# Designing an antibody against BolA-like protein 2

The target is BolA-like protein 2, and the binder is an antibody Fv with heavy-chain and light-chain variable domains.

Target sequence: MELSADYLREKLRQDLEAEHVEVEDTTLNRCATSFRVLVVSAKFEGKPLLQRHRLVNECLAEELPHIHAFEQKTLTPEQWTRQRRE

Starting design: VH: QVQLVQSGAEVKKPGSSVKVSCKASGGNFSKALTIWVRQAPGQGLEWMGRIKLVLDTLNYAQKFQGRVTITADKSTTTAYMELSSLRSEDTAVYYCARRGTEPGNMAIADWGQGTLVTVSS VL: DIQMTQSPSTLSASVGDRVTITCRASQSISDFLAWYQQKPGKAPKLLIYKTSTLQSGVPSRFSGSGSGTEFTLTISSLQPDDFATYYCQQTLSYPYTFGQGTKLEIK

Predicted structure:
């Protein structure tokens, strides 16, 4: 099964009630499937980084075994707004 | 394999509430996306809402917002759907179901047997 | 809400026929489309997800195609077991709406 950035984006958006998701396919020369994601969700509020990353991993539990390299950045809506201003 | 066993048929009066249970076996209860769908007699399928316990996320179709409550109990691996202020048009078979676990599958793969709720005046 | 419209509402065909059922979305749903079969008194059964991926255990005579707003379910050689009602469903955004259904009657 070949996973697409669009599929991952929509699953993350829907399952985590995310207000913004960016997914980048970082696969080199069609070797091992790799992705980088940015997820903005109110579900991250009040959670330490490890717990926020765990929520993303739980959301993609079915897909992660088929992804060679997976990088993630998890922001609250406030953090996202602040980051975008500077 | 995932098995979803629902509570038995119910007859209700208008204005009352019904709470349908869905006992799950197999799969991972808290990680699964549990979905509720109903079907009025002779009619099509209607998506009501869903819960994913590990993410603590819920979504209800706007039509049912304010009348439906979907909950889950991890200790008994049982999901519940409660529909309040019942009307005759709520007469339907109510299904609990699970999203598929294959990569790329956003569809409903496993279904309970259904629970007939009859609302009679 | 994304509206899903199926055609035809009822389809009559003979064993061995190739049949096609159409599903149209009110806005683009990319390839987030599933097909279900339902027999009287039974829960629906998933046939196809992501437009064209066959669910495990579903006969290869079933196939799906399409993208965006128009999708088709095809049964290449109709069997007696295929008498049922068929539903499409979009899986892009909540609520995951279903089409009104197509009743397939076998002559």
């Amino acid at each position: 099964m070949e996973l697409s950035a669009d599929y991952l984006r929509e699953k993350l958006r829907q399952d985590l009630e995310a207000e913004h998701v960016e997914v980048e396919d970082t696969t080199l020369n069609r070797c091992a499937t790799s992705f980088r994601v940015l997820v903005v969700s109110a579900k991250f509020e009040g959670k330490p980084l490890l717990q926020r990353h765990r929520l993303v991993n739980e959301c993609l539990a079915e897909e992660l075994p088929h992804i060679h390299a997976f990088e993630q950045k998890t922001l609250t809506p406030e953090q996202w707004t602040r980051q975008r201003r500077e | 394999q995932v098995q979803l066993v629902q509570s038995g048929a119910e007859v209700k009066k208008p204005g009352s509430s019904v709470k349908v249970s869905c006992k799950a076996s197999g799969g991972n209860f808290s990680k699964a996306l549990t979905i509720w769908v109903r079907q009025a007699p002779g009619q099509g399928l209607e998506w009501m809402g869903r819960i994913k316990l590990v993410l603590d996320t819920l979504n209800y179709a706007q039509k049912f917002q304010g009348r439906v409550t979907i909950t889950a109990d991890k200790s008994t691996t049982t999901a519940y759907m409660e529909l309040s202020s019942l009307r005759s048009e709520d007469t339907a078979v109510y299904y609990c179901a699970r999203r598929g676990t294959e990569p790329g599958n956003m569809a409903i793969a496993d279904w309970g047997q259904g629970t007939l709720v009859t609302v009679s005046s | 809400d994304i509206q899903m419209t199926q055609s035809p509402s009822t389809l009559s065909a003979s064993v061995g026929d190739r049949v096609t059922i159409t599903c149209r979305a009110s806005q683009s749903i990319s390839d987030f489309l599933a097909w279900y079969q339902q027999k009287p008194g039974k829960a629906p059964k998933l046939l196809i997800y992501k437009t064209s991926t066959l669910q495990s255990g579903v006969p290869s005579r079933f196939s799906g195609s399409g993208s965006g707003t128009e999708f088709t379910l095809t049964i290449s050689s109709l069997q007696p077991d295929d008498f049922a009602t068929y539903y499409c469903q979009q899986t892009l955004s909540y609520p995951y709406t279903f089409g009104q259904g197509t009743k397939l009657e076998i002559k």

The site is largely helical and rich in acidic residues. It centres on two stretches of the target, Asp6 to Glu17 and Leu55 to His66, together with Lys43 and the amino terminus. Residues are numbered sequentially along each chain, not by an antibody scheme. All structures and binding outcomes here are computed predictions, not laboratory measurements.

Each design is made from, and compared with, the best one so far, called the reference.

## Tryptophan in place of heavy-chain Thr34

Q: Is complex formation favoured or disfavoured by tryptophan in place of heavy-chain Thr34?

A: Favoured, by prediction, and this design becomes the reference. Neither residue at this CDR-H1 position keeps contact with the target. Elsewhere, heavy-chain Pro103 now rests against target Glu62, and the heavy-chain Gly104 backbone hydrogen-bonds to target Glu63. The large ring may act indirectly, by adjusting how CDR-H3 sits.

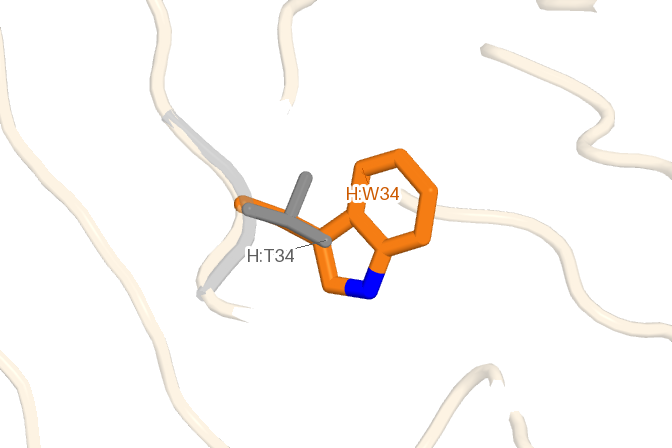
Tryptophan (orange) in place of heavy-chain Thr34 (gray), with no target residue (blue in the close-ups) near enough to draw. Here and below, any dashes link polar atoms that lie close in one sampled model; the text follows the consensus of the predictions, so the two can differ.

## Asparagine in place of light-chain Ser93

Q: Is the design with asparagine in place of light-chain Ser93 worth synthesizing for tighter binding?

A: Probably not; predicted binding looks unchanged, so the reference stays. In CDR-L3, serine only grazes target Arg13 and Gln14. Asparagine hydrogen-bonds to both, while heavy-chain Pro103 loses its packing against target Glu62. The new bonds may do little more than replace bonds to water.

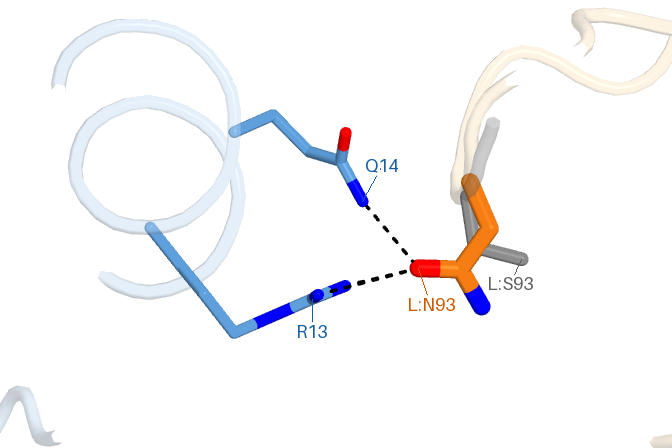
Asparagine in place of light-chain Ser93, with target Arg13 and Gln14.

## Asparagine in place of heavy-chain Pro103

Q: What, in brief, is the binding consequence of asparagine in place of heavy-chain Pro103?

A: Greatly reduced binding is predicted, and proline is kept. In CDR-H3, its ring lies against target Glu62 and His66. The mutant cannot be placed reliably on the target, so its contacts are unknown. Proline probably supplies both a packing surface and a backbone restraint that asparagine lacks.

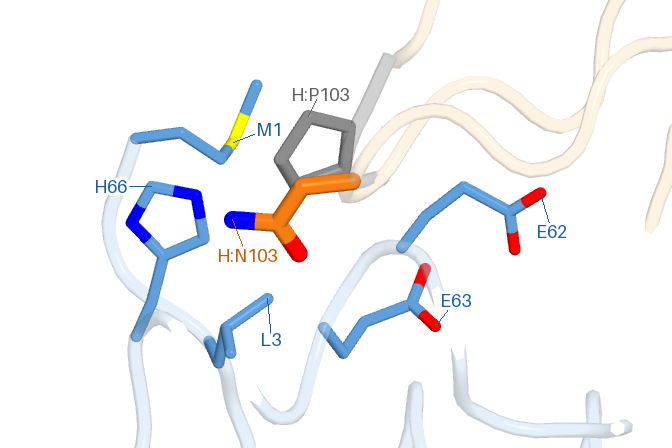
Asparagine in place of heavy-chain Pro103, laid onto the reference pose, with target Met1, Leu3, Glu62, Glu63 and His66.

## Glycine in place of heavy-chain Leu33

Q: What is glycine in place of heavy-chain Leu33 likely to do to binding?

A: It is predicted to diminish it sharply, so leucine stays. This CDR-H1 leucine only brushes target Asp15, yet the glycine design yields no trustworthy model of the complex. So faint a contact does not explain the loss. Leucine may support the neighbouring loops, whereas glycine could leave a cavity and loosen the backbone.

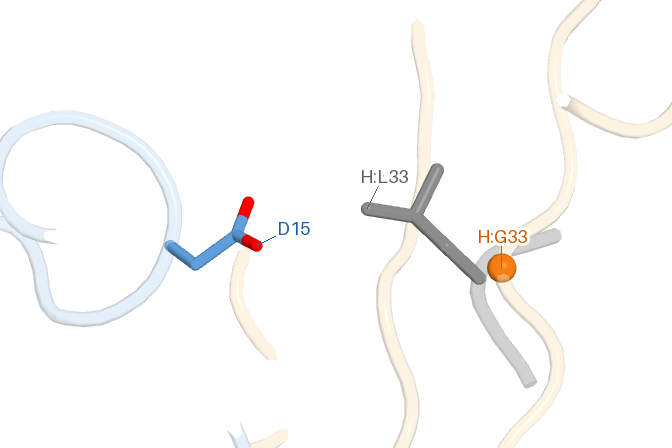
Glycine in place of heavy-chain Leu33, with target Asp15.

## Arginine in place of heavy-chain Lys31

Q: Does arginine in place of heavy-chain Lys31 favour or disfavour the complex?

A: It favours the modelled complex, and this design becomes the reference. The CDR-H1 lysine lies against target Glu58 and forms a salt bridge with it. Arginine keeps the bridge and packs against target Ala61 instead. Its longer side chain and flat charged group may suit this acidic helix better.

Other contacts shift too. Heavy-chain Lys52 now packs against target Asp15 and nears the like charge of target Lys11, while heavy-chain Pro103 loses its packing with target Glu62.

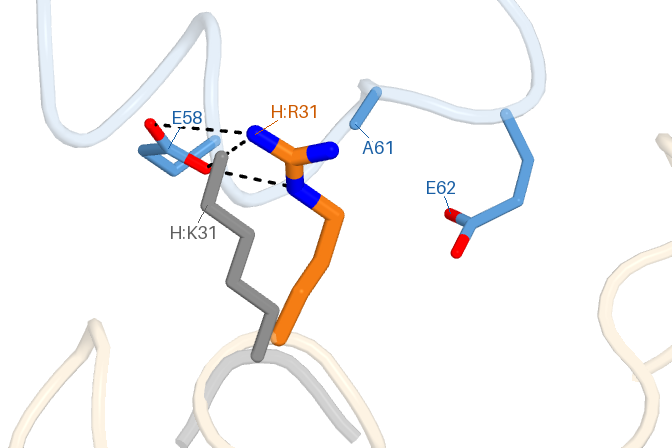
Arginine in place of heavy-chain Lys31, with target Glu58, Ala61 and Glu62.

## Arginine in place of light-chain Tyr96

Q: If the goal is tighter binding, is arginine in place of light-chain Tyr96 worth making?

A: No, it is predicted to bind worse and is not carried forward. The CDR-L3 tyrosine both hydrogen-bonds to target Gln14 and packs against it. Arginine retains only the hydrogen bond. A flexible, charged side chain may fill this space less well than an aromatic ring.

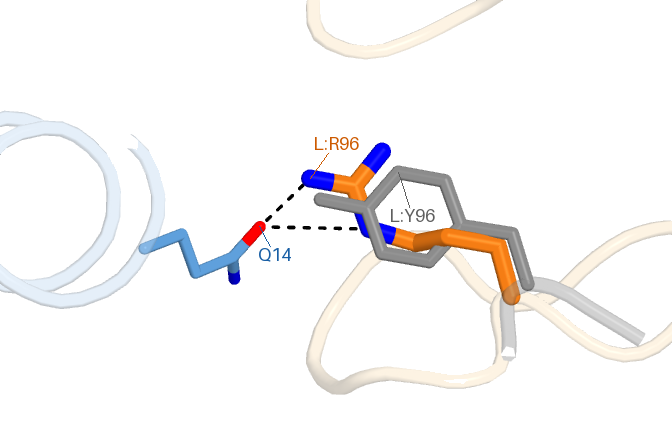
Arginine in place of light-chain Tyr96, with target Gln14.

## Histidine in place of heavy-chain Leu58

Q: How would you summarise the effect of histidine in place of heavy-chain Leu58?

A: Computed binding is essentially unaltered, and the reference stands. Both residues hydrogen-bond to target Glu17 through their own backbone, which probably explains why this CDR-H2 position tolerates a different side chain.

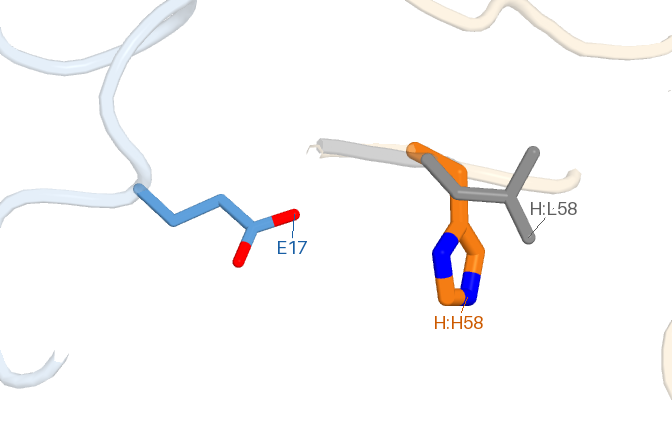
Histidine in place of heavy-chain Leu58, with target Glu17.

## Asparagine in place of heavy-chain Thr101

Q: What is asparagine in place of heavy-chain Thr101 likely to do to binding?

A: Likely nothing, according to the prediction, so threonine remains. Each of these small polar residues in CDR-H3 merely skims target Glu62, and the mutation adds no firm interaction.

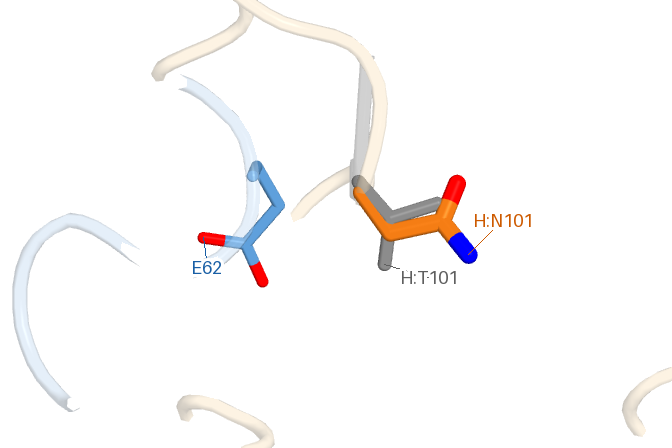
Asparagine in place of heavy-chain Thr101, with target Glu62.

## Phenylalanine in place of heavy-chain Gly104

Q: Is complex formation favoured or disfavoured by phenylalanine in place of heavy-chain Gly104?

A: Disfavoured, by prediction, and glycine is kept. The CDR-H3 glycine makes a backbone hydrogen bond to target Tyr7. Phenylalanine preserves it, adds another to target Glu63, and packs against target Leu3, Tyr7 and Glu63. These richer contacts do not explain the result. Accommodating the bulky ring may strain the loop or keep water from the glutamate.

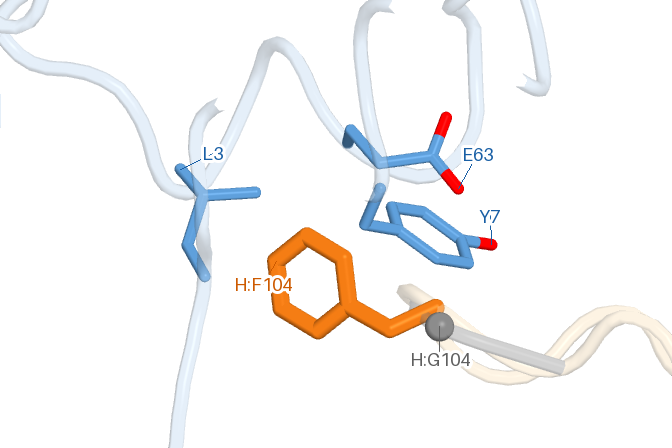
Phenylalanine in place of heavy-chain Gly104, with target Leu3, Tyr7 and Glu63.

## Histidine in place of heavy-chain Arg50

Q: Is the design with histidine in place of heavy-chain Arg50 worth synthesizing for tighter binding?

A: No, it is expected to bind worse, so arginine stays. From CDR-H2, arginine hydrogen-bonds to the backbone of target Gln14. Histidine, probably too short to reach, makes no lasting target contact.

Its neighbours also rearrange. Heavy-chain Lys52 leaves target Lys11, trades its salt bridge with target Asp15 for one with Glu17, and takes up a bond to the target Gln14 backbone. Heavy-chain Leu55 exchanges packing against target Asp15 for Lys43. These replacements apparently fail to compensate.

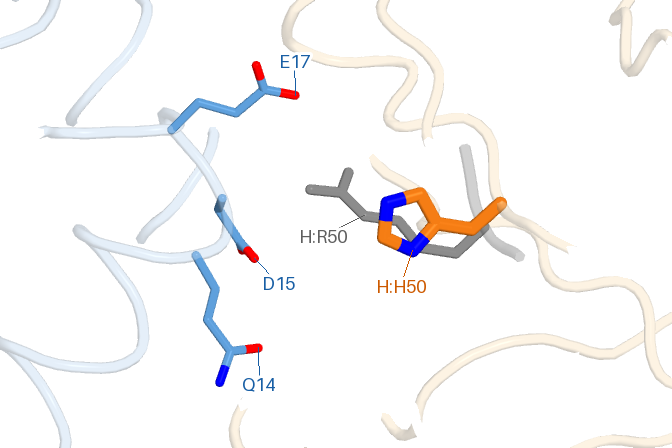
Histidine in place of heavy-chain Arg50, with target Gln14, Asp15 and Glu17.

## Tryptophan in place of light-chain Tyr96

Q: What, in brief, is the binding consequence of tryptophan in place of light-chain Tyr96?

A: Enhanced binding is predicted, and this design becomes the reference. Tryptophan keeps the hydrogen bond to target Gln14, though not tyrosine's packing against it, and the light-chain Thr91 backbone gains a bond to that glutamine. Arginine at this position also bonds to target Gln14 yet fares worse, so that bond alone is not enough. The broad aromatic ring may hold CDR-L3 in a better position.

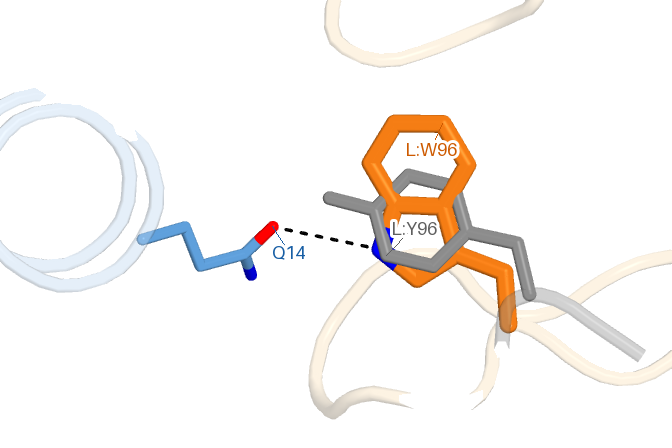
Tryptophan in place of light-chain Tyr96, with target Gln14.

## Asparagine in place of light-chain Ser93, alongside Trp96

Q: With light-chain Trp96 present, what is asparagine in place of light-chain Ser93 likely to do?

A: Likely nothing to predicted binding, and serine is retained. Serine lightly touches target Arg13 and Gln14, while asparagine this time hydrogen-bonds only to Arg13. Again, an added polar contact brings no clear benefit.

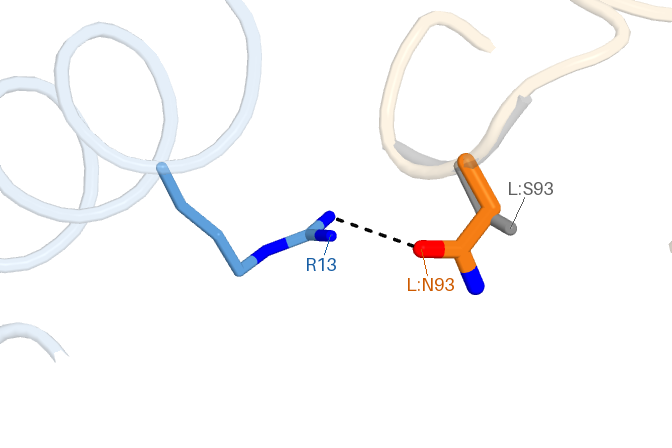
Asparagine in place of light-chain Ser93, with target Arg13.

## Glutamine in place of light-chain Ser93

Q: Does glutamine in place of light-chain Ser93 favour or disfavour the complex?

A: Neither; modelled formation is about the same, and the reference holds. Serine's glancing contact with target Arg13 and Gln14 becomes a glancing contact with Gln14 alone. The position seems indifferent among the polar side chains tried.

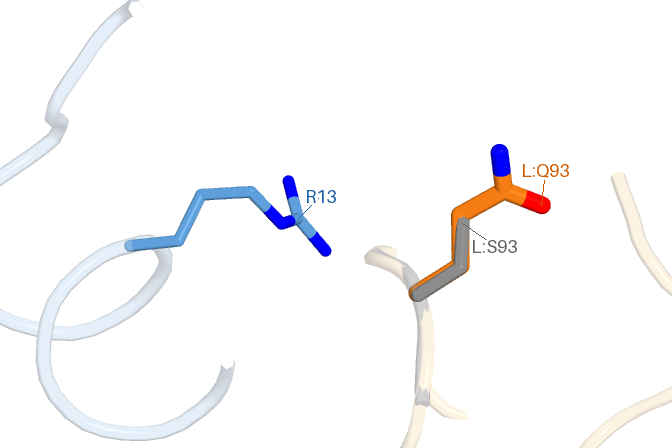
Glutamine in place of light-chain Ser93, with target Arg13.

## Alanine in place of heavy-chain Glu102

Q: Is alanine in place of heavy-chain Glu102 worth making for tighter binding?

A: Probably not; computed binding looks unchanged, so glutamate stays. This CDR-H3 residue just reaches target Glu63, and alanine has no persistent target contact. Removing an acid near another acid could relieve repulsion, but any repulsion here seems weak.

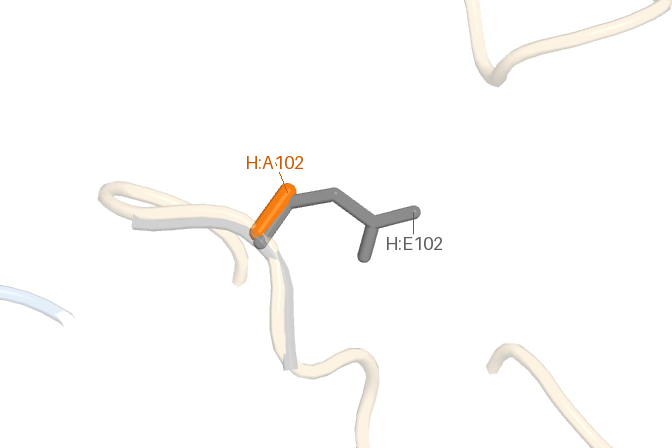
Alanine in place of heavy-chain Glu102, with no target residue near enough to draw.

## Threonine in place of heavy-chain Gly104

Q: How would you summarise the effect of threonine in place of heavy-chain Gly104?

A: Predicted binding is about the same, and glycine remains. In the current reference, glycine only grazes target Leu3, Tyr7 and Glu63. Threonine packs against that tyrosine and makes a backbone hydrogen bond to it. The position seems to accept a modest side chain more readily than phenylalanine, without profiting from it.

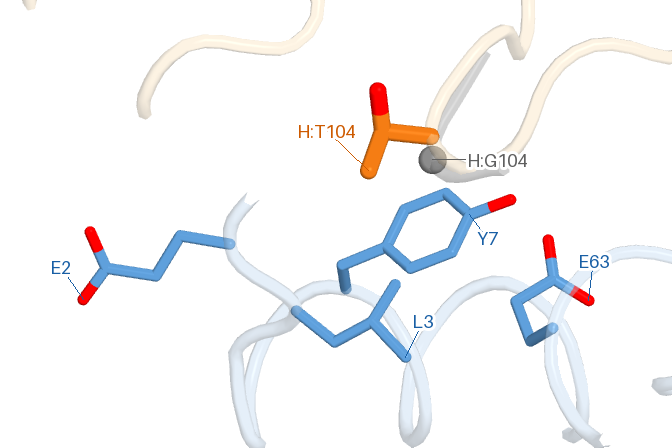
Threonine in place of heavy-chain Gly104, with target Glu2, Leu3, Tyr7 and Glu63.

## The resulting design

The best design carries tryptophan in place of heavy-chain Thr34, arginine in place of heavy-chain Lys31 and tryptophan in place of light-chain Tyr96. It is predicted to bind far better than the starting design, and its interface is modelled with confidence.

Final sequence: VH: QVQLVQSGAEVKKPGSSVKVSCKASGGNFSRALWIWVRQAPGQGLEWMGRIKLVLDTLNYAQKFQGRVTITADKSTTTAYMELSSLRSEDTAVYYCARRGTEPGNMAIADWGQGTLVTVSS VL: DIQMTQSPSTLSASVGDRVTITCRASQSISDFLAWYQQKPGKAPKLLIYKTSTLQSGVPSRFSGSGSGTEFTLTISSLQPDDFATYYCQQTLSYPWTFGQGTKLEIK

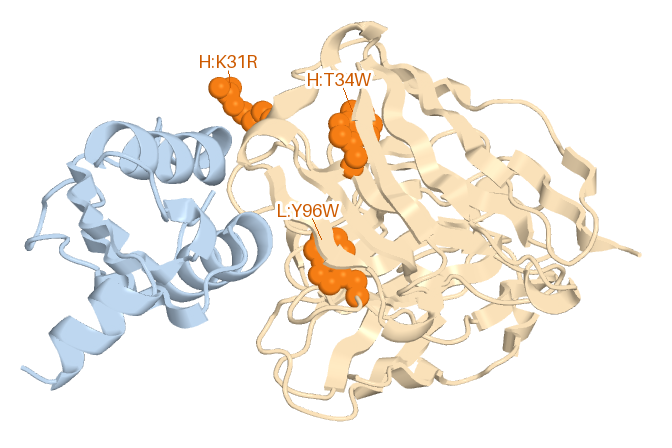
The whole final complex, with the target pale blue, the binder pale orange and the mutated side chains as orange spheres.

## What this target wants from a binder

The predictions favour positive side chains facing the target's acids: heavy-chain Arg31 at target Glu58, and heavy-chain Lys52 and Arg99 at target Asp15. They also favour hydrogen bonds around target Gln14, supplied by the long heavy-chain Arg50, the aromatic light-chain Trp96 and the backbones of light-chain Thr91 and Leu92.

Nonpolar packing completes the modelled interface. Heavy-chain Pro103 meets target Glu62 and His66. Heavy-chain Leu55 covers target Leu16, Leu55 and Cys59, and heavy-chain Met106 and light-chain Phe32 lie against target Tyr7, although these three binder positions are untested by mutation. Large hydrophobic residues are favoured at heavy-chain positions 33 and 34, probably as loop support.

The predictions argue against glycine at heavy-chain 33, histidine at heavy-chain 50, asparagine at heavy-chain 103, phenylalanine at heavy-chain 104 and arginine at light-chain 96. The mutations tried at light-chain 93 and heavy-chain 58, 101 and 102 make little difference. On this target, added contacts alone do not ensure tighter predicted binding.